Interviewer: A lone tryptophan sits among the lysines and arginines of this largely helical site, on a helicase associated domain-containing protein from uncultured Prevotella sp.

The target sequence, possibly one domain of the protein, is: MDSIRDIGKNESKWLAHYNELLSYVEEHHQLPDKKKPDNRNLLNWWKYNRKCIKAGKLNADRLEKLRKINEMRYERITEF

The starting antibody Fv is: VH: EVQLVESGGGLVQPGGSLRLSCAASGFTISRSEMTWVRQAPGKGLEWVSVIYPRGSTSYADSVKGRFTISRHNSKNTLFLQMNSLRAEDTAVYYCARADLLSAFPVWGQGTTVTVSS VL: DIQMTQSPSSLSASVGDRVTITCRASQSIDDDLNWYQQKPGKAPKLLIFAASILKTGAPSRFSGSGSGTDFTLTISSLQPEDFATYYCQQDDDNSPWTFGQGTKLEIK

Co-folded model of the target and the binder:
């Protein structure tokens, strides 16, 4: 995250996790169940990025992407 | 400086309605997760509702169908429309800014709603 | 829903004491736990997030620890301004946000 020299590889890895989580939340409207071992790596990635937000270390593009996922968790319970 | 100021509380009869306001300064509410949290006299804190930057909303089960969260972005103001009020809705109502971790780092000072005959 | 149980419900202590307050979740919440301080007539104030990360501006005498279901808030040397009610709050990934019932810390 902090190495500028590897921005292309870092960005590709970050986007891969993002797209995986986005697809999951688009389908399920919740984060992956932490009780399933296969989900732990993706959840750890999500939690790490949330902590980066609190530390002020996440760039604006990544922040907006994570906000989108966060909001999609609740879309099916929204009432008009 | 970041600040939230609630208003609109008061005494209301059961079945009545109130609209709470929360004026925000020092940040833009349309880019934030904005919430209402309440505290009944002598009791703990209870999350009530949230509105997200893209406009979706969520409610605690205890208020679904009776309360509506909304905002006016150009006035930088959050609202809670409370209908069909019950005695158990008596509380201090705080507006708060949530973040993606759903911690509440910024709170108003609260406005008191009393539902009594 | 995830129930948060604080212990003790109230506590009397003297300035300078070490104080420990506990919070237990009804199921694992990893480190998704926040601590708040609330003084009478005032809004709650966030002290600690992610179980152990001290919020910027909070006094260093406050610390948090734990993960899973058991969490503690510690005040290393109690100051007069620390007499307040303390709440834990879980922000687990897929649950409604819930608070503990509070721990009232009073002067002895």
């Amino acid at each position: 995250m902090d190495s500028i020299r590897d921005i292309g590889k870092n960005e590709s890895k970050w986007l891969a996790h993002y797209n995986e989580l986005l697809s999951y939340v688009e389908e399920h409207h919740q984060l992956p169940d932490k009780k399933k071992p296969d989900n732990r790596n993706l959840l750890n990635w999500w939690k790490y990025n949330r902590k980066c937000i609190k530390a002020g270390k996440l760039n604006a593009d990544r922040l907006e992407k994570l906000r989108k996922i966060n909001e999609m968790r609740y879309e099916r319970i929204t009432e008009f | 400086e970041v600040q939230l100021v609630e208003s609109g509380g008061g005494l209301v009869q059961p079945g009545g309605s109130l609209r709470l306001s929360c004026a925000a300064s020092g940040f833009t509410i349309s880019r934030s997760e904005m919430t209402w949290v309440r505290q009944a006299p002598g009791k703990g804190l209870e999350w009530v509702s949230v509105i997200y930057p893209r406009g979706s909303t969520s409610y605690a089960d205890s208020v679904k169908g009776r309360f509506t969260i909304s905002r006016h972005n150009s006035k930088n103001t959050l609202f809670l429309q409370m209908n069909s009020l019950r005695a158990e809705d008596t509380a201090v109502y705080y507006c708060a800014r949530a973040d993606l971790l759903s911690a509440f780092p910024v709170w108003g000072q609260g406005t008191t709603v009393t539902v009594s005959s | 829903d995830i129930q948060m149980t604080q212990s003790p419900s109230s506590l009397s202590a003297s300035v300078g004491d070490r104080v420990t307050i506990t919070c237990r979740a009804s199921q694992s919440i990893d480190d998704d736990l926040n601590w708040y301080q609330q003084k009478p007539g005032k809004a709650p104030k966030l002290l600690i997030f992610a179980a152990s990360i001290l919020k910027t501006g909070a006094p260093s005498r406050f610390s948090g620890s734990g993960s899973g279901t058991d969490f503690t808030l510690t005040i290393s040397s109690l100051q007069p301004e620390d007499f307040a009610t303390y709440y834990c709050q879980q922000d687990d990934d897929n649950s409604p946000w819930t608070f503990g019932q509070g721990t009232k810390l009073e002067i002895k």

How should we read the comparisons?

Designer: Every structure and every change in binding here is a prediction, with nothing measured. HC and LC mark the antibody's heavy and light chains, unprefixed residues are the target's, and numbering runs sequentially along each chain. Each variant is made from the best design so far, the template, and compared with it.

Interviewer: What happens with HC E33D and LC D30R?

Designer: The pair underperforms in silico. In the template, HC Glu33 hydrogen-bonds to Asn70, and LC Asp30 forms salt bridges with Arg40 and Lys47. The variant cannot be placed reliably. An arginine facing positive charges may be repelled, and a shorter acid may miss Asn70, but the effects cannot be separated.

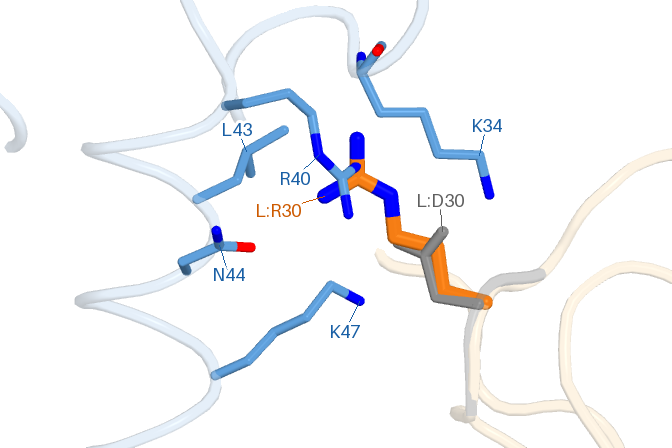
LC D30R is overlaid on the template's pose near Arg40 and Lys47, with the old side chain gray, the new one orange and target residues blue. Only one of the repeated predictions is pictured each time, with dashes for its possible hydrogen bonds; the text goes by what most predictions agree on, which may be fewer bonds.

Interviewer: And HC T57S with LC D30E?

Designer: Predicted binding is essentially unchanged, so the template stays. HC Ser57 grazes Thr78, where the threonine has no steady partner. LC Glu30 keeps the salt bridge to Lys47 but not to Arg40, which suggests that either acid can serve here.

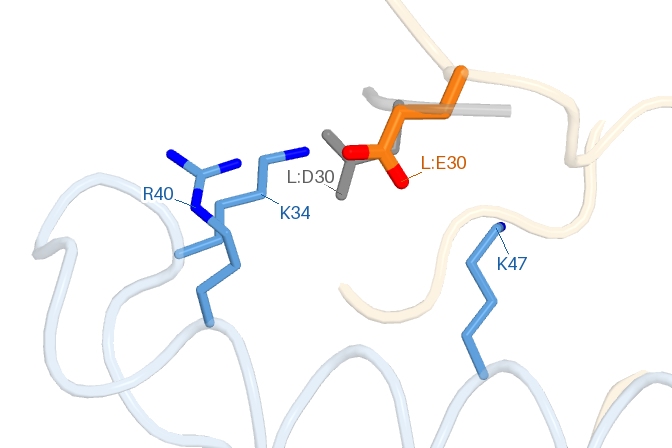
LC D30E is shown with Lys34, Arg40 and Lys47.

Interviewer: How do HC L101V and LC D32N fare?

Designer: They are computed to be unfavorable. HC Leu101 lies against Arg50 and makes a backbone hydrogen bond to it, while LC Asp32 pairs with Lys47. Valine shortens the reach and asparagine removes the charge. Either could matter, though there is no dependable model of the new contacts.

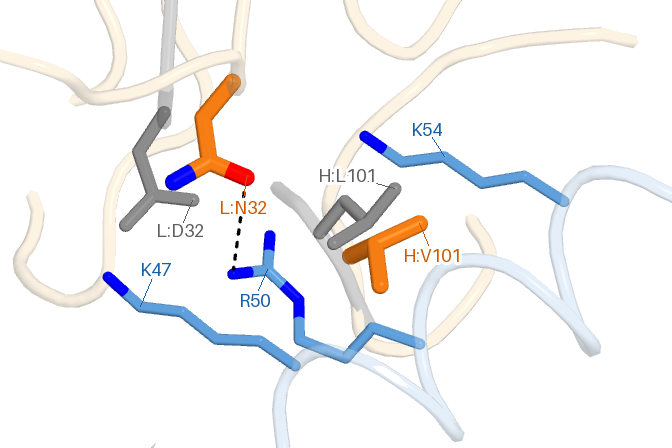
HC L101V and LC D32N appear beside Lys47, Arg50 and Lys54.

Interviewer: What about HC A103Q with LC N94L?

Designer: This variant outperforms in silico and becomes the template. Both old residues only skim the target, whereas HC Gln103 rests against Lys54 and LC Leu94 against Arg73 and Ile77. The added packing may explain the gain, but neither replacement can take sole credit.

The antibody also shifts, and HC Glu33 trades Asn70 for Tyr74. HC Leu101 now fills the pocket formed by Trp46, Ile53, Leu66, Arg67 and Asn70, roughly where HC Leu100 starts out, and HC Leu100 moves to Arg50.

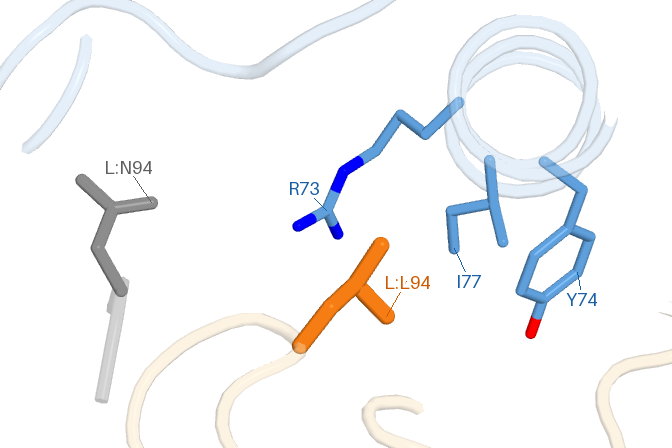
LC N94L is shown near Arg73, Tyr74 and Ile77, with the old binder overlaid on the new pose.

Interviewer: What comes of HC L101Y and HC S102N?

Designer: They underperform in silico by a wide margin. HC Leu101 occupies that pocket, while HC Ser102 just brushes Lys54. No trustworthy arrangement emerges for the variant. Tyrosine may be too bulky for the space, although the asparagine could contribute.

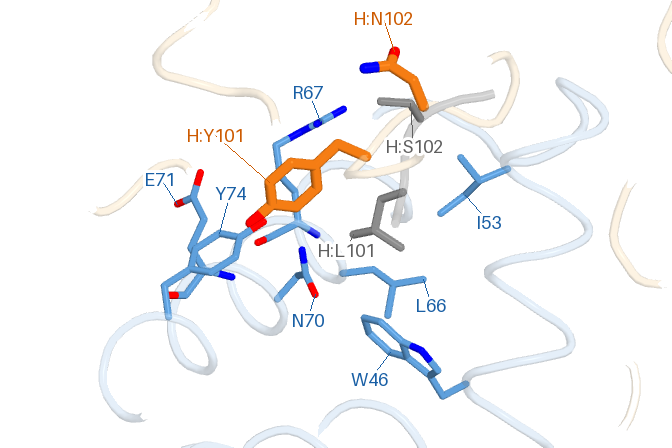
HC L101Y and HC S102N are overlaid on the template's pose near Trp46, Ile53, Leu66, Arg67 and Asn70.

Interviewer: And HC R54S together with HC Q103A?

Designer: That combination is computed to be unfavorable. HC Arg54 lies along Tyr74 and forms a salt bridge with Glu75, whereas serine meets Glu71 instead. Returning HC Gln103 to alanine gives up most of the Lys54 contact. The pose shifts and recovers some starting contacts, which apparently do not compensate.

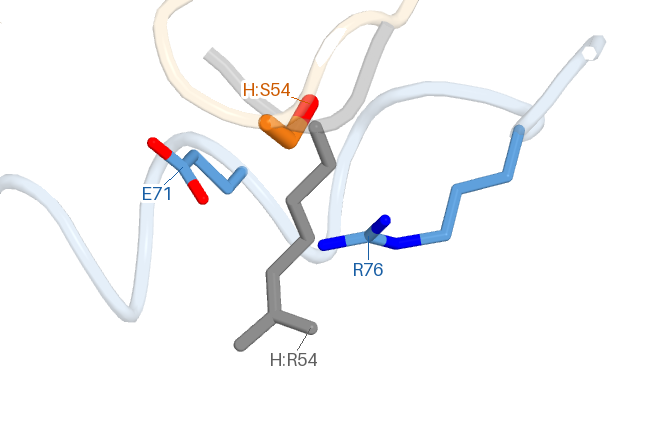
HC R54S is shown near Glu71 and Arg76, with the old binder overlaid on the new pose.

Interviewer: How does HC L100I with LC D91L compare?

Designer: It underperforms the template in silico. HC Ile100 keeps the leucine's contacts with Arg50 and adds Trp46. LC Asp91, however, forms salt bridges with Arg50 and Lys54, while leucine there hardly reaches Arg50. Losing an acid beside this basic helix is the likelier cost, though the pose also moves and neither change is isolated.

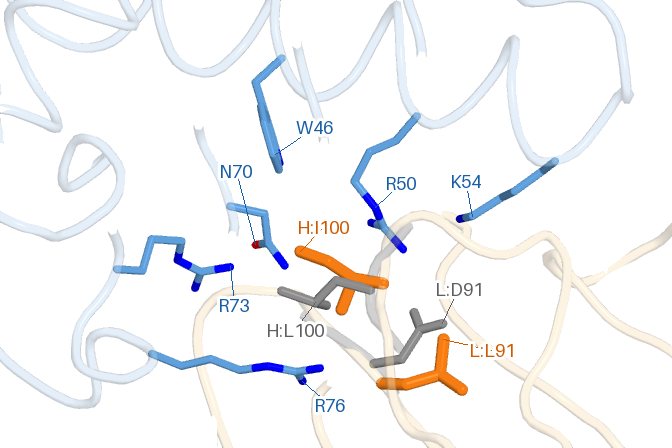
HC L100I and LC D91L appear with Trp46, Arg50 and Lys54.

Interviewer: What does HC L100Y do alone?

Designer: It is computed to be strongly unfavorable. The leucine fits against Arg50 with a backbone hydrogen bond, and with tyrosine the antibody finds no convincing placement. I infer that a large ring is hard to accommodate so close to the helix.

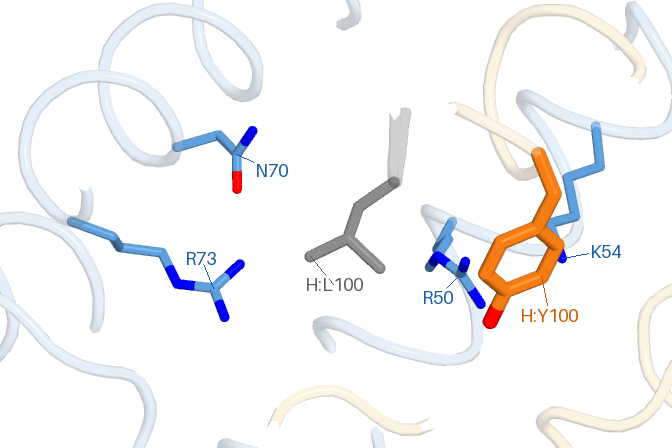
HC L100Y is overlaid on the template's pose among Arg50, Lys54, Asn70 and Arg73.

Interviewer: What about HC P53F and HC R54F?

Designer: In silico, they underperform severely. HC Pro53 and HC Arg54 both lean on Tyr74, and the arginine pairs with Glu75. Adjacent phenylalanines remove that charge and may distort the loop, but the variant's position is too uncertain to tell.

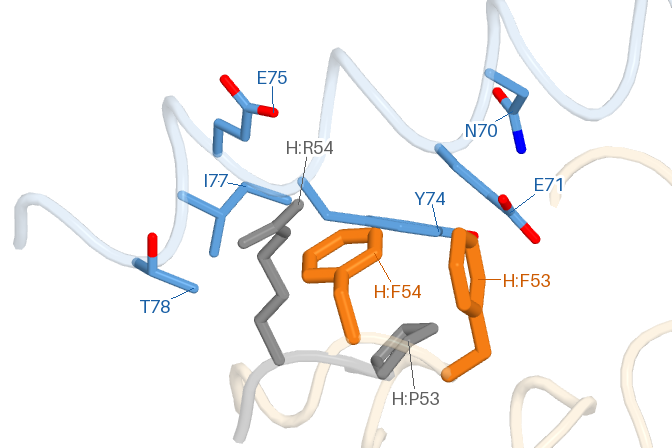
HC P53F and HC R54F are overlaid on the template's pose near Glu71, Tyr74 and Glu75.

Interviewer: And LC L94S?

Designer: It outperforms by a large margin in silico and is carried forward as the template. The leucine's packing against Arg73 and Ile77 disappears, and serine only grazes Lys34, so its own contacts do not explain the gain. The antibody resettles, however. HC Arg31 gains a salt bridge with Glu64 and packing against Arg67, and HC Glu33 leaves Tyr74 to pair with Arg73. A small side chain plausibly makes room for this arrangement.

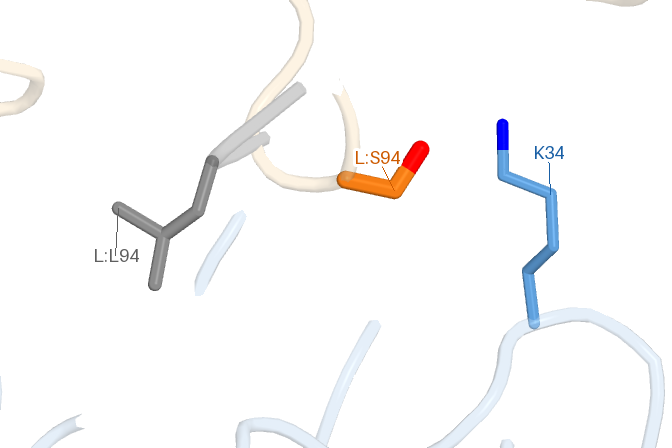
LC L94S is shown near Lys34, with the old binder overlaid on the new pose.

Interviewer: How do HC L101M and HC S102N turn out?

Designer: The result is computed to be unfavorable. Methionine reaches the same pocket residues as leucine, and asparagine stays as peripheral as serine, so the local contacts offer little explanation. Elsewhere, despite some gains, the salt bridges from HC Glu33 to Arg73 and HC Asp99 to Arg67 are lost, which may be the cost.

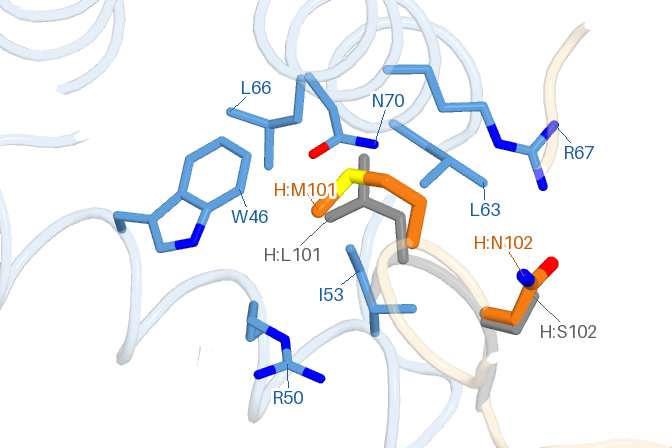
HC L101M and HC S102N appear with Trp46, Ile53, Leu66, Arg67 and Asn70.

Interviewer: What if HC L101Y is the only replacement?

Designer: It underperforms heavily in silico. Tyrosine still touches Arg67 and Asn70 and hydrogen-bonds to the Arg67 backbone, but it loses the leucine's hydrophobic partners, Trp46, Ile53 and Leu66. The HC Glu33 and HC Asp99 salt bridges go too. Here the tyrosine alone is responsible, probably because its rigid, polar-tipped ring cannot settle into the pocket.

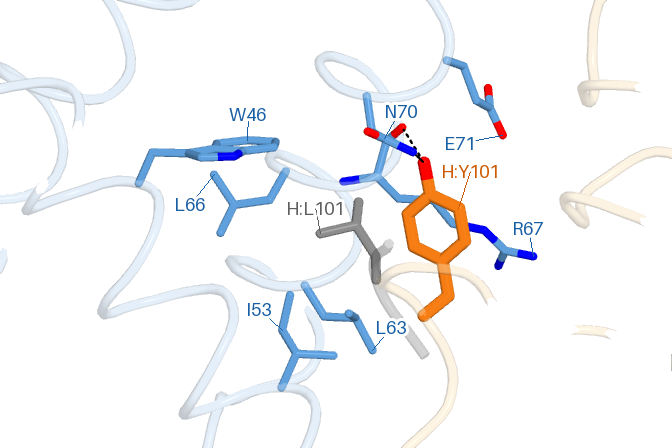
HC L101Y is shown among Trp46, Ile53, Leu66, Arg67 and Asn70.

Interviewer: And HC S56D with HC S102W?

Designer: Together they are computed to be highly unfavorable. HC Asp56 keeps the serine's contact with Tyr74 and adds hydrogen bonds to the backbone of Glu75 and Arg76. HC Trp102 presses against Arg67, which the serine only brushes. Yet the HC Glu33 and HC Asp99 salt bridges vanish again, as does HC Leu100's backbone hydrogen bond to Arg50. The new contacts seem to displace more valuable ones.

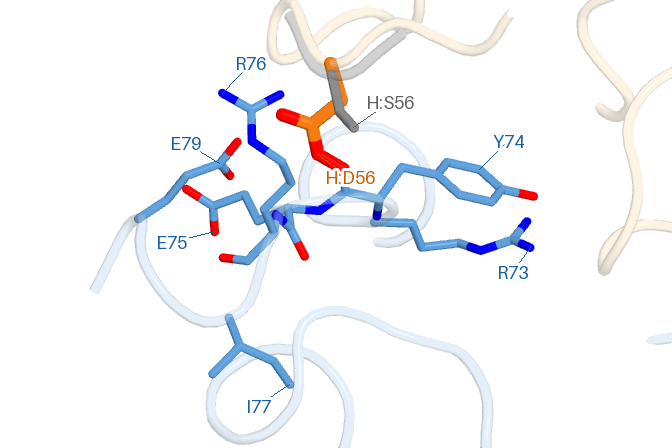
HC S56D appears beside Tyr74, Glu75 and Arg76.

Interviewer: What happens when HC E33D accompanies LC D32N?

Designer: The variant falls far behind, underperforming in silico. In this template, HC Glu33 engages Asn70 and Arg73, and LC Asp32 forms salt bridges with Arg50 and Lys54. No reliable complex is predicted once one acid is shortened and the other neutralized. Both reach and charge may matter, but neither replacement is seen alone.

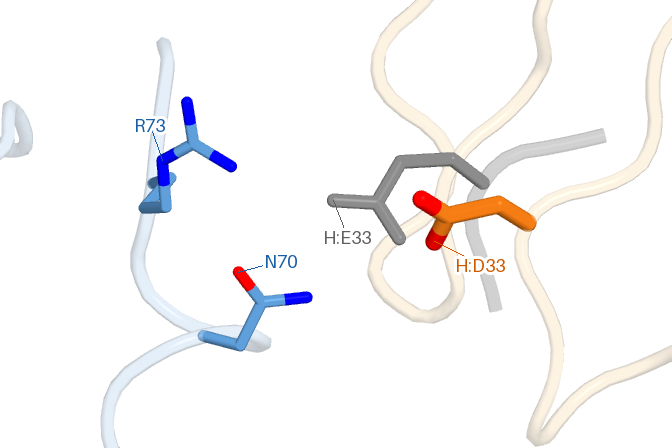
HC E33D is overlaid on the template's pose beside Asn70 and Arg73.

Interviewer: How about HC I51K and HC R54L?

Designer: This pair is computed to be unfavorable. HC Ile51 scarcely meets Glu79, and lysine finds no lasting partner. HC Arg54 hydrogen-bonds to His29 and the backbone of Met72 and Ile77. Leucine keeps the packing against Glu71 and Met72 but loses those bonds, which probably accounts for some of the decline.

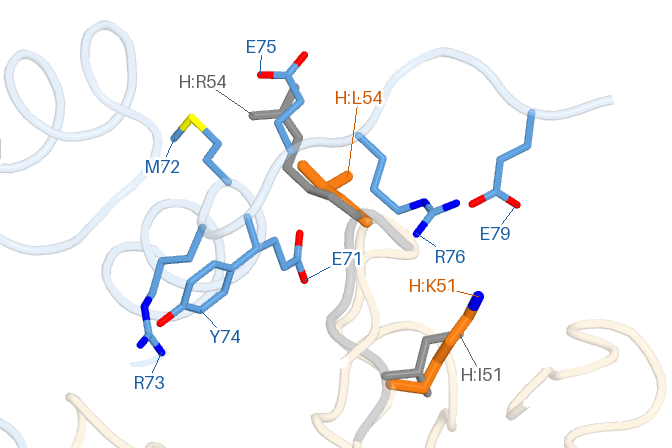
HC I51K and HC R54L are shown with Glu71, Met72, Arg76 and Glu79.

Interviewer: Which design is best overall?

Designer: The one carrying HC A103Q and LC N94S, the latter reached by way of leucine. It far outperforms the start in silico, and its interface is predicted with confidence.

Its sequence is: VH: EVQLVESGGGLVQPGGSLRLSCAASGFTISRSEMTWVRQAPGKGLEWVSVIYPRGSTSYADSVKGRFTISRHNSKNTLFLQMNSLRAEDTAVYYCARADLLSQFPVWGQGTTVTVSS VL: DIQMTQSPSSLSASVGDRVTITCRASQSIDDDLNWYQQKPGKAPKLLIFAASILKTGAPSRFSGSGSGTDFTLTISSLQPEDFATYYCQQDDDSSPWTFGQGTKLEIK

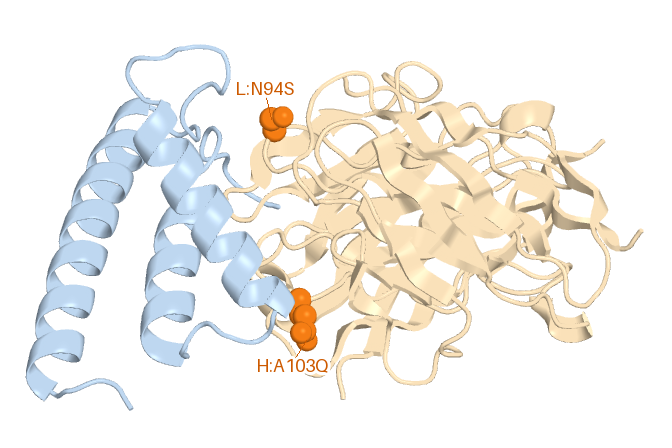
The final complex shows the target in pale blue and the binder in pale orange, with side chains that differ from the start as orange spheres.

Interviewer: So what does this target want from a binder?

Designer: The predictions favor an aliphatic center surrounded by matched charges. HC Leu101 fills the pocket by Trp46, Ile53 and Leu66, and HC Leu100 lies against Arg50. Acids at LC positions 30, 32, 91, 92 and 93 meet the basic stretch of Lys34, Lys47, Arg50 and Lys54. HC Glu33 and HC Asp99 pair with Arg73 and Arg67, while HC Arg31 meets Glu64 and Glu71. Long polar side chains, HC Arg54 and HC Gln103, add hydrogen bonds, and a small serine is preferred to leucine at LC position 94.

The predictions argue most directly against tyrosine at HC positions 100 and 101. From paired replacements, they also caution against removing the LC acids, shortening HC Glu33, replacing HC Arg54, or adding bulk at the expense of existing salt bridges.